# Mutations in a minibinder against a DUF3562 domain-containing protein from Burkholderiaceae

Target sequence: MWHQGHDERIARLAEELGLPVETVKDAYLDALRDLGAGARIQNYLHVFVVKRVIALLRDKNRPTG

Starting binder sequence: SSLLGELVREGLRGLEEFAYEKFDPEEEENRELFRMIDRIRRDVDRFLRRVRRGGRASEEEIQEYLDIADGMEKANEELARLLQ

Backbone model:
Amino acid sequence: MWHQGHDERIARLAEELGLPVETVKDAYLDALRDLGAGARIQNYLHVFVVKRVIALLRDKNRPTG
Amino acid sequence: SSLLGELVREGLRGLEEFAYEKFDPEEEENRELFRMIDRIRRDVDRFLRRVRRGGRASEEEIQEYLDIADGMEKANEELARLLQ
Repeated sequence: MWHQGHDERIARLAEELGLPVETVKDAYLDALRDLGAGARIQNYLHVFVVKRVIALLRDKNRPTG
Repeated sequence: SSLLGELVREGLRGLEEFAYEKFDPEEEENRELFRMIDRIRRDVDRFLRRVRRGGRASEEEIQEYLDIADGMEKANEELARLLQ
């Protein structure tokens, strides 16, 4: 279930990465779904979620090449 | 305030709270875990001194974040090993 904290984090992440909010939101929710079921430390989880988001979006958006 | 900075700071705090609650840092079998945590803490402290407020994160800041996250991932693997 989504809460106000995730929406704000997604918006801030999109701003810091310079990417559309909808694109970051989709990647964020996918990463959270994949990683969140087994997490023991919730704040720790978000570090890995964001790492995966960055990896997914860099792989799709290879503008430097 | 930098989101990437907040994430690694909060992640480190969670890692430290869990590790110190569950494991004795003086036990030999836990030494590797706490050495990893010490390394991560130094990296996070360095990162937080460098990050700038506002706007887009630089490629260098993003890479430092990813390097810290990799270290936390290894600490998480060591946690899993110790919890078996």

All structures and changes in binding described here were computed, and none was measured.

## N76R

According to the structural model, N76R increased binding to the target. In binder helix 3, N76 had rested against target Y44, whereas the arginine lay against target F48, an aromatic ring that may suit its long chain and flat, charged tip. In helix 1, binder L7 gained target V47, while binder L15 and F18 left target Y44 and I41, respectively. This design became the parent.

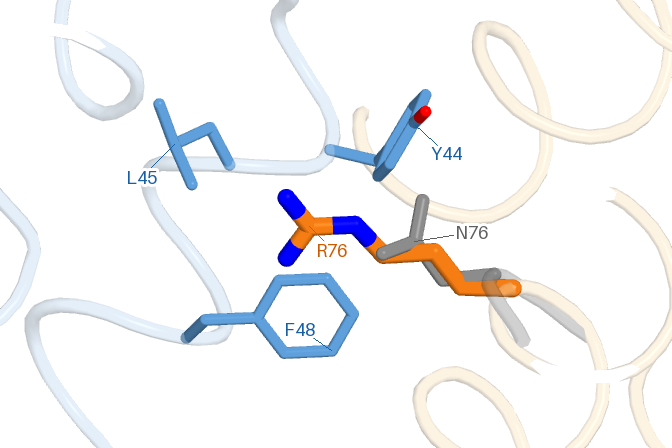
N76R with target Y44, L45 and F48, showing the old side chain in gray, the new one in orange and target residues in blue. These views use one predicted model apiece and draw its polar contacts as dashes; the text counts only contacts that most of the models share.

## E32R

Introducing E32R into the binder left its predicted affinity essentially unchanged. Neither residue at this helix 2 position made lasting contact with the target, which probably explains why the charge reversal was tolerated. The salt bridge from binder D70 to target K51 disappeared at no evident cost. The parent was retained.

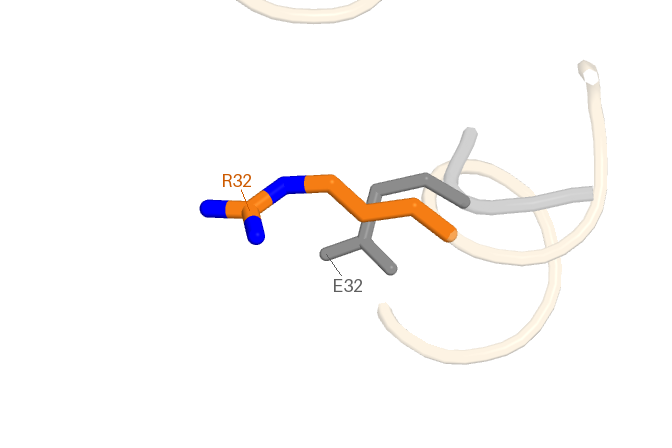
E32R, with no target residue near enough to be drawn.

## G14A

The G14A variant was predicted to bind much less tightly than the parent and was set aside. G14 in helix 1 had grazed target Y44, and alanine grazed both Y44 and I41. Binder L15 and F18 regained their starting contacts and binder E10 met target N43, but binder L7 lost target V47. The added methyl group may have shifted how the helix sat on the target.

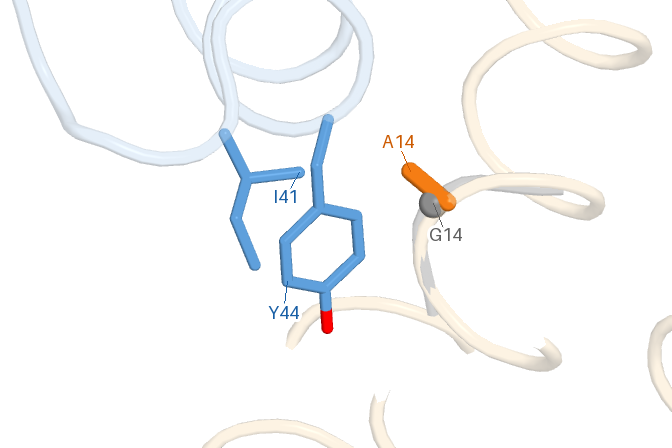
G14A with target I41 and Y44.

## L3W

Incorporating L3W was expected to reduce affinity sharply. L3, near the start of helix 1, had nestled against target R9, R12 and L13 and made a backbone hydrogen bond to target E16. Tryptophan still touched these residues and hydrogen-bonded to target Q4, but the backbone bond was lost. Binder S1 also switched from target R12 to E16, and the salt bridge from binder E6 to target R12 broke, suggesting that the bulky ring displaced its neighbors. The mutation was dropped.

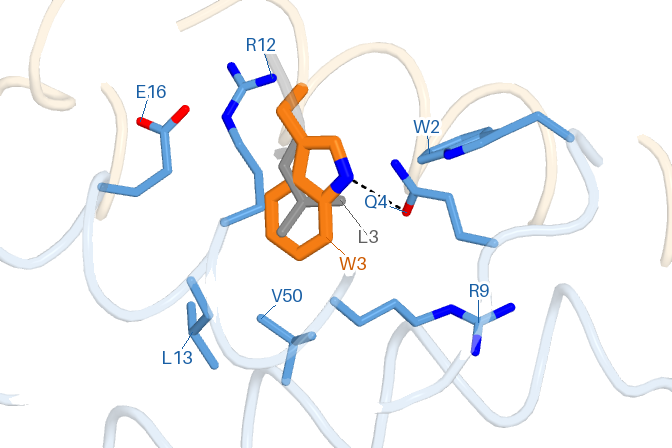
L3W with target Q4, R9, R12, L13 and E16.

## R76P

In the structural model, R76P greatly decreased binding. Proline kept arginine's contact with target F48 and added Y44, while binder L7 lost target V47 and binder Y65 lost target K51. Because proline lacks the amide hydrogen needed within a helix, distortion of helix 3 was a plausible cause. R76 was kept.

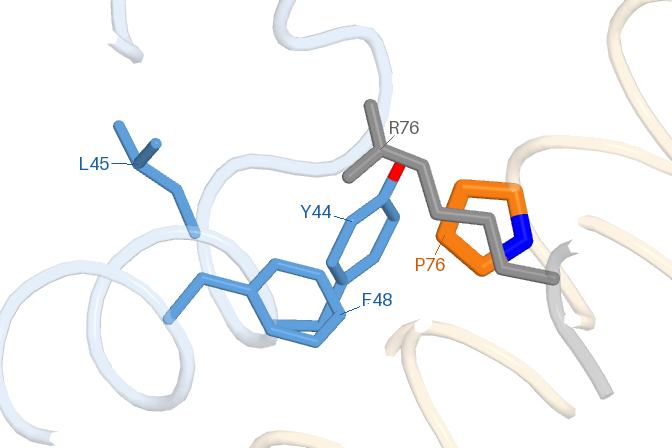
R76P with target Y44, L45 and F48.

## E6L

Introducing E6L markedly lowered the computed affinity. E6 in helix 1 had formed a salt bridge with target R12, whereas leucine found no stable partner on the target. Contacts gained elsewhere, including those of binder L15 and F18, did not compensate. The charge pair probably helped secure this end of the helix, and E6 was retained.

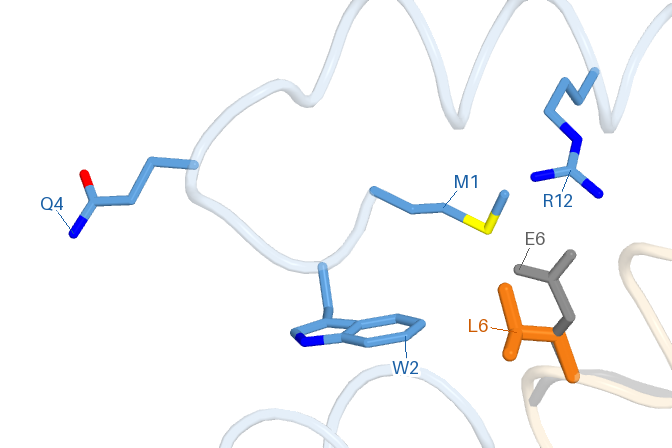
E6L with target W2, Q4 and R12.

## I62Y

The I62Y design was expected to bind far more weakly than the parent. Both isoleucine and tyrosine at this helix 3 position contacted the hydrophobic target residues L17 and I54. The binder's N terminus rearranged, however: S1 lost its backbone hydrogen bond to target R12, and L3 lost both target R9 and its backbone bond to target E16. Although replacement contacts formed, the larger ring appeared to fit poorly, and it was not carried forward.

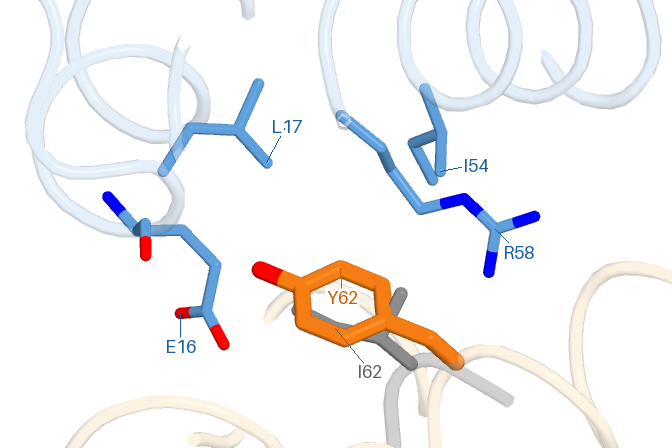
I62Y with target E16, L17, I54 and R58.

## L3F

Incorporating L3F was predicted to cause a large drop in affinity. Like leucine, phenylalanine lay against target R9, R12 and L13, but the backbone hydrogen bonds from binder position 3 to target E16 and from binder S1 to target R12 were lost. Tryptophan had disrupted the same bonds, suggesting that an aromatic ring was too bulky here. The parent was unchanged.

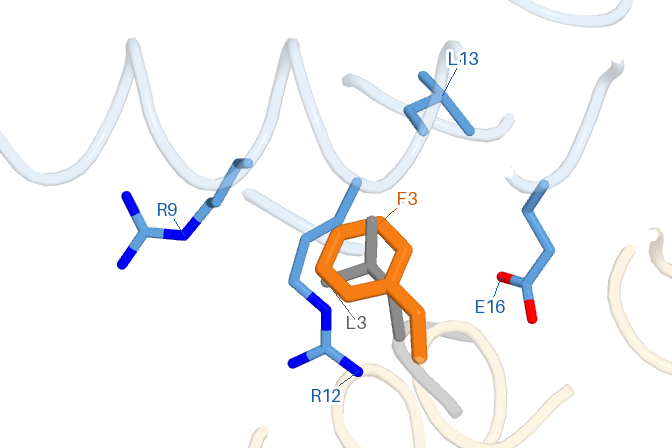
L3F with target R9, R12, L13 and E16.

## Y65D

According to the model, Y65D severely weakened binding. Y65 in helix 3 had covered target V47, V50, K51 and I54 and hydrogen-bonded to the V47 backbone. The short, charged aspartate sustained none of this and was presumably ill suited to so nonpolar a patch. Binder R56, A57 and I62 also lost their contacts with target G18, E16 and L17, respectively. The mutation was discarded.

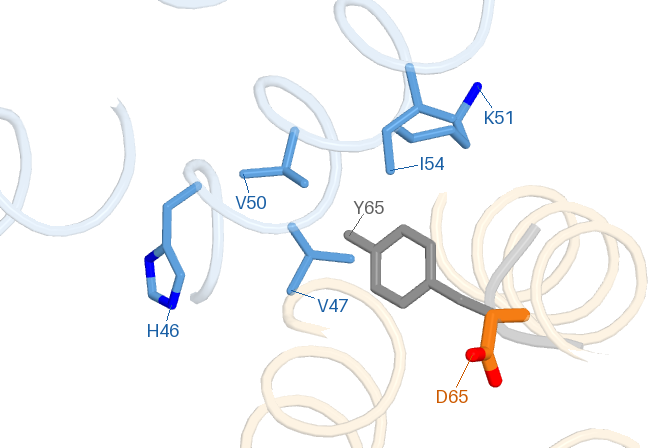
Y65D with target V47, V50, K51 and I54.

## R56A

Introducing R56A greatly decreased the predicted affinity. R56, in the loop before binder helix 3, had leaned on target G18, whereas alanine only brushed target E15 and E16. Truncation may have removed both that packing and a general attraction to these acidic residues, although arginine had formed no salt bridge with them. R56 stayed in the parent.

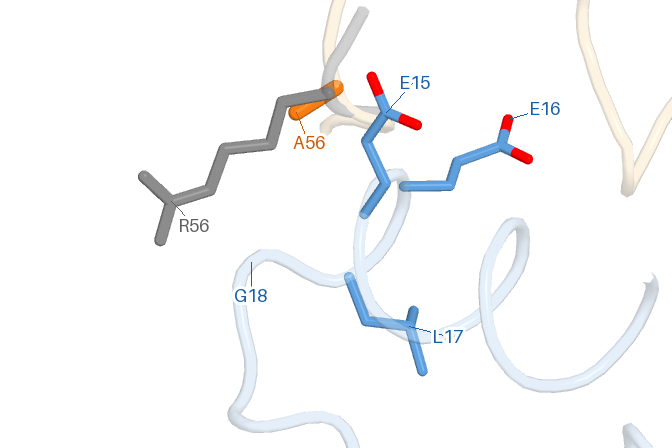
R56A with target E15, E16, L17 and G18.

## L4K

The L4K variant was computed to bind much less tightly than the parent. L4 in helix 1 had made only glancing contact with target L13, E16 and V50. Lysine formed a salt bridge with target E16, while binder L7 lost target V47 and binder Y65 lost target K51. The cost of placing a charge beside nonpolar target residues may have outweighed the new pairing. Lysine was not adopted.

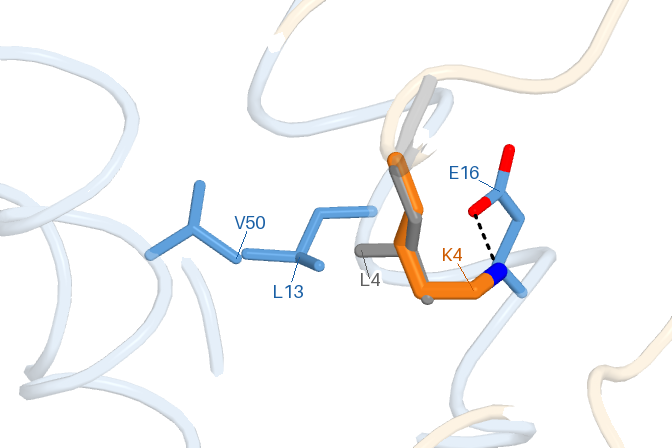
L4K with target L13, E16 and V50.

## L4M

Incorporating L4M was not expected to alter affinity appreciably. In place of leucine's light contacts, methionine made a backbone hydrogen bond to target E16, and binder Y65 again lost target K51. Tolerance of methionine but not lysine was consistent with a preference for a nonpolar side chain. The parent kept L4.

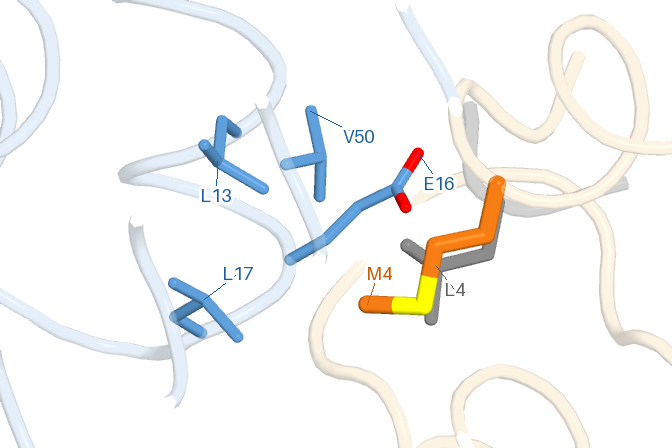
L4M with target L13, E16, L17 and V50.

## M72F

The structural model indicated that M72F decreased binding. M72 in helix 3 had fitted against target V47 and F48, and phenylalanine extended this contact to target Y44. However, binder L7 lost target V47 and binder Y65 lost target K51. Flexible methionine may have filled the space with less disturbance than a rigid ring, and it was retained.

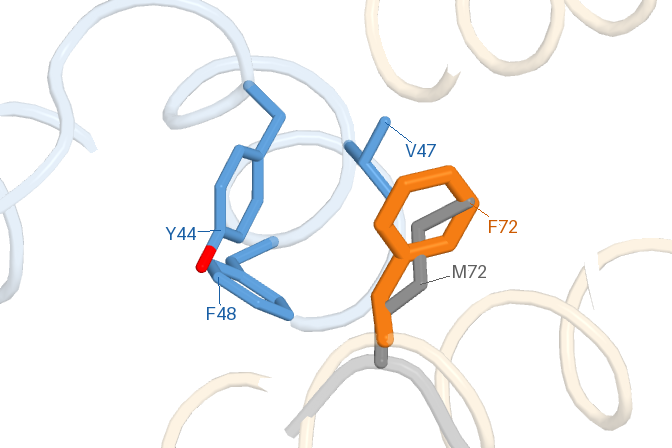
M72F with target Y44, V47 and F48.

## E73Y

Introducing E73Y left the computed affinity about the same. E73 in helix 3 had contacted target F48 and formed a salt bridge with target K51. Tyrosine kept only the F48 contact, and the bridge from binder D70 to target K51 was also lost. These charge pairs thus seemed dispensable, at least with an aromatic ring beside target F48. The parent was not replaced.

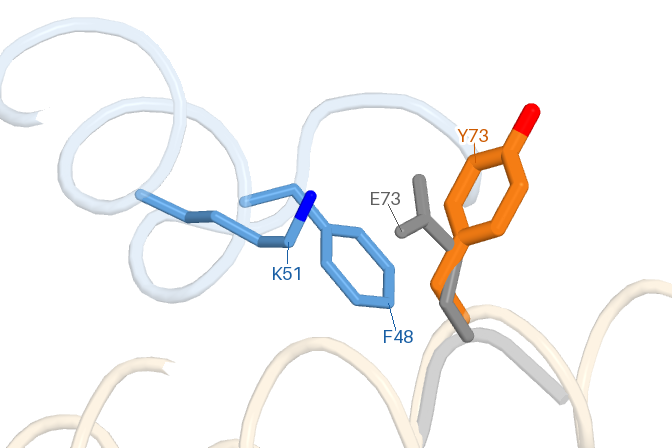
E73Y with target F48 and K51.

## Y65F

The Y65F variant was predicted to bind about as tightly as the parent. Phenylalanine lacked tyrosine's hydrogen bond to the target V47 backbone and its contact with target K51, but still covered target V47, V50 and I54. Together with Y65D, this suggested that the ring mattered much more than the hydroxyl group. Y65 remained in the parent.

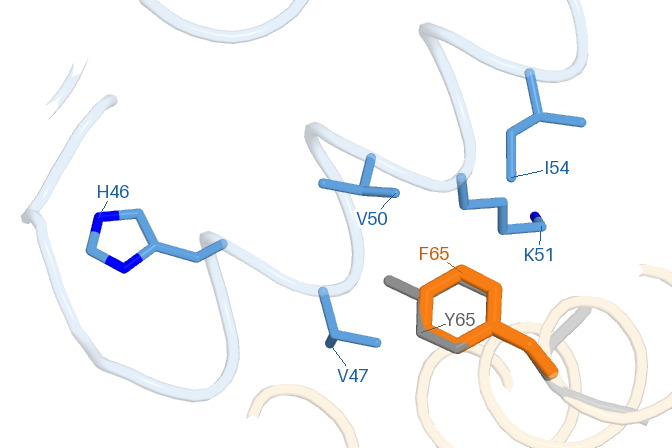
Y65F with target V47, V50, K51 and I54.

## E73D

Incorporating E73D was expected to reduce affinity greatly. Aspartate preserved both the contact with target F48 and the salt bridge with target K51, so its own contacts did not explain the result. Elsewhere, binder L7 lost target V47, while binder L15 and F18 regained their starting contacts. Since the longer glutamate and tyrosine were both tolerated, aspartate's short reach or low helix propensity may have been responsible. E73 was kept.

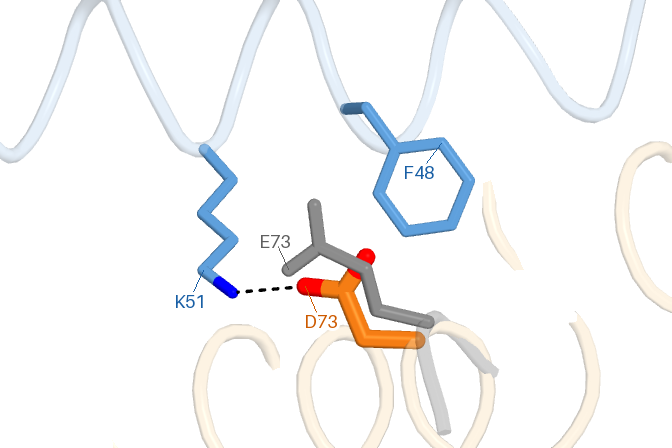
E73D with target F48 and K51.

## L3V

In the model, L3V decreased binding. Valine preserved leucine's contacts with target R12 and L13 and the backbone hydrogen bond to target E16, but did not reach target R9. Binder L7 picked up that residue and lost target V47. The penalty was smaller than for either aromatic residue, suggesting that underfilling this site was less harmful than crowding it. Leucine was retained.

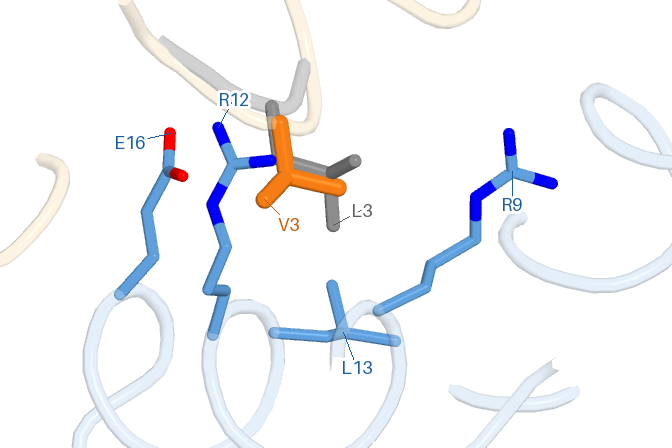
L3V with target R9, R12, L13 and E16.

## G11A

Introducing G11A sharply lowered the predicted affinity. G11 in helix 1 had only skimmed target Y44, whereas alanine pressed against Y44 and V47. Binder L7 lost target V47, and binder Y65 lost target K51. As at position 14, the absence of a side chain probably let the helix lie close to the target. The mutation was not kept.

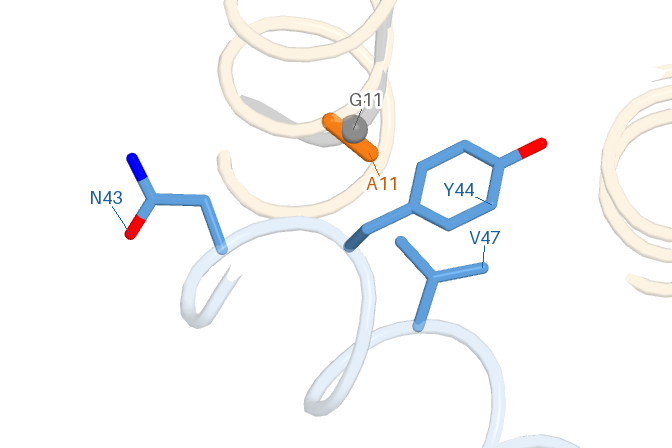
G11A with target N43, Y44 and V47.

## L79R

The L79R variant was predicted to bind more tightly than the parent. Position 79 in helix 3 had touched target I41 in the starting design, but neither the parent's leucine nor the new arginine made persistent contact with the target. Direct contacts therefore did not explain the gain, although a charged residue may have better suited a position no longer covered by the target. The mutation was carried forward.

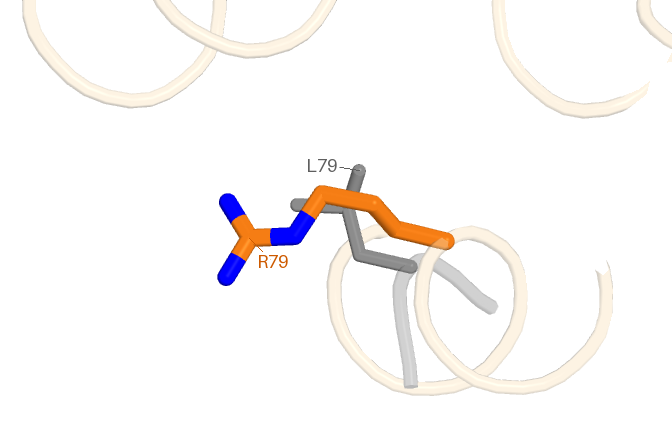
L79R, with no target residue close enough to be shown.

## Final design

The best design combined N76R and L79R. It was predicted to bind far better than the starting design, and its interface was modelled with confidence.

Final binder sequence: SSLLGELVREGLRGLEEFAYEKFDPEEEENRELFRMIDRIRRDVDRFLRRVRRGGRASEEEIQEYLDIADGMEKAREERARLLQ

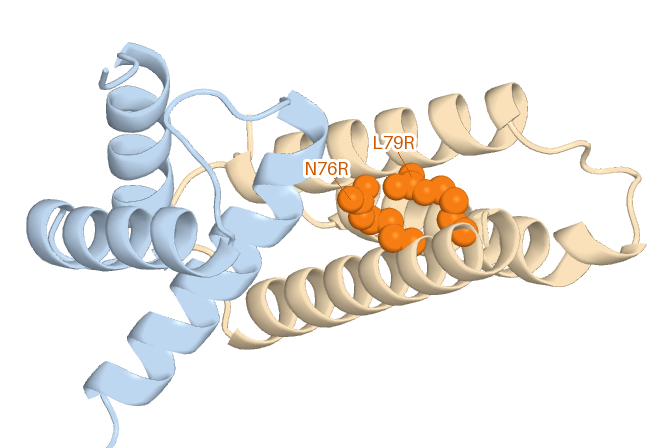
The final complex, with the target in pale blue, the binder in pale orange and the side chains that differ from the start as orange spheres.

## What the predictions favor against this target

The predictions favored a nonpolar core from binder helices 1 and 3, laid across target L13, L17, V47, F48, V50 and I54. On the binder, this meant leucine at position 3, leucine or methionine at 4, isoleucine at 62, tyrosine or phenylalanine at 65 and methionine at 72. Binder L7, L66 and A69 also contributed contacts but were not varied. Glycine was preferred at binder positions 11 and 14, facing target Y44.

Around this core, the favored binder residues were glutamate at 6 to pair with target R12, arginine at 56 beside target G18, glutamate or tyrosine at 73 and arginine at 76 against target F48, and arginine at 79 outside the contact surface. Backbone hydrogen bonds from the binder's N terminus and A57 engaged target R12 and E16, while binder E59 and Q63 engaged target R58.

The predictions argued against aromatic bulk at binder positions 3, 62 and 72, shorter side chains at 3, 6, 56 and 73, even a methyl group at 11 or 14, lysine at 4, aspartate at 65 and proline at 76. An added contact or salt bridge was not in itself a sign of better predicted binding, and preserving the fit of both helices appeared to matter more.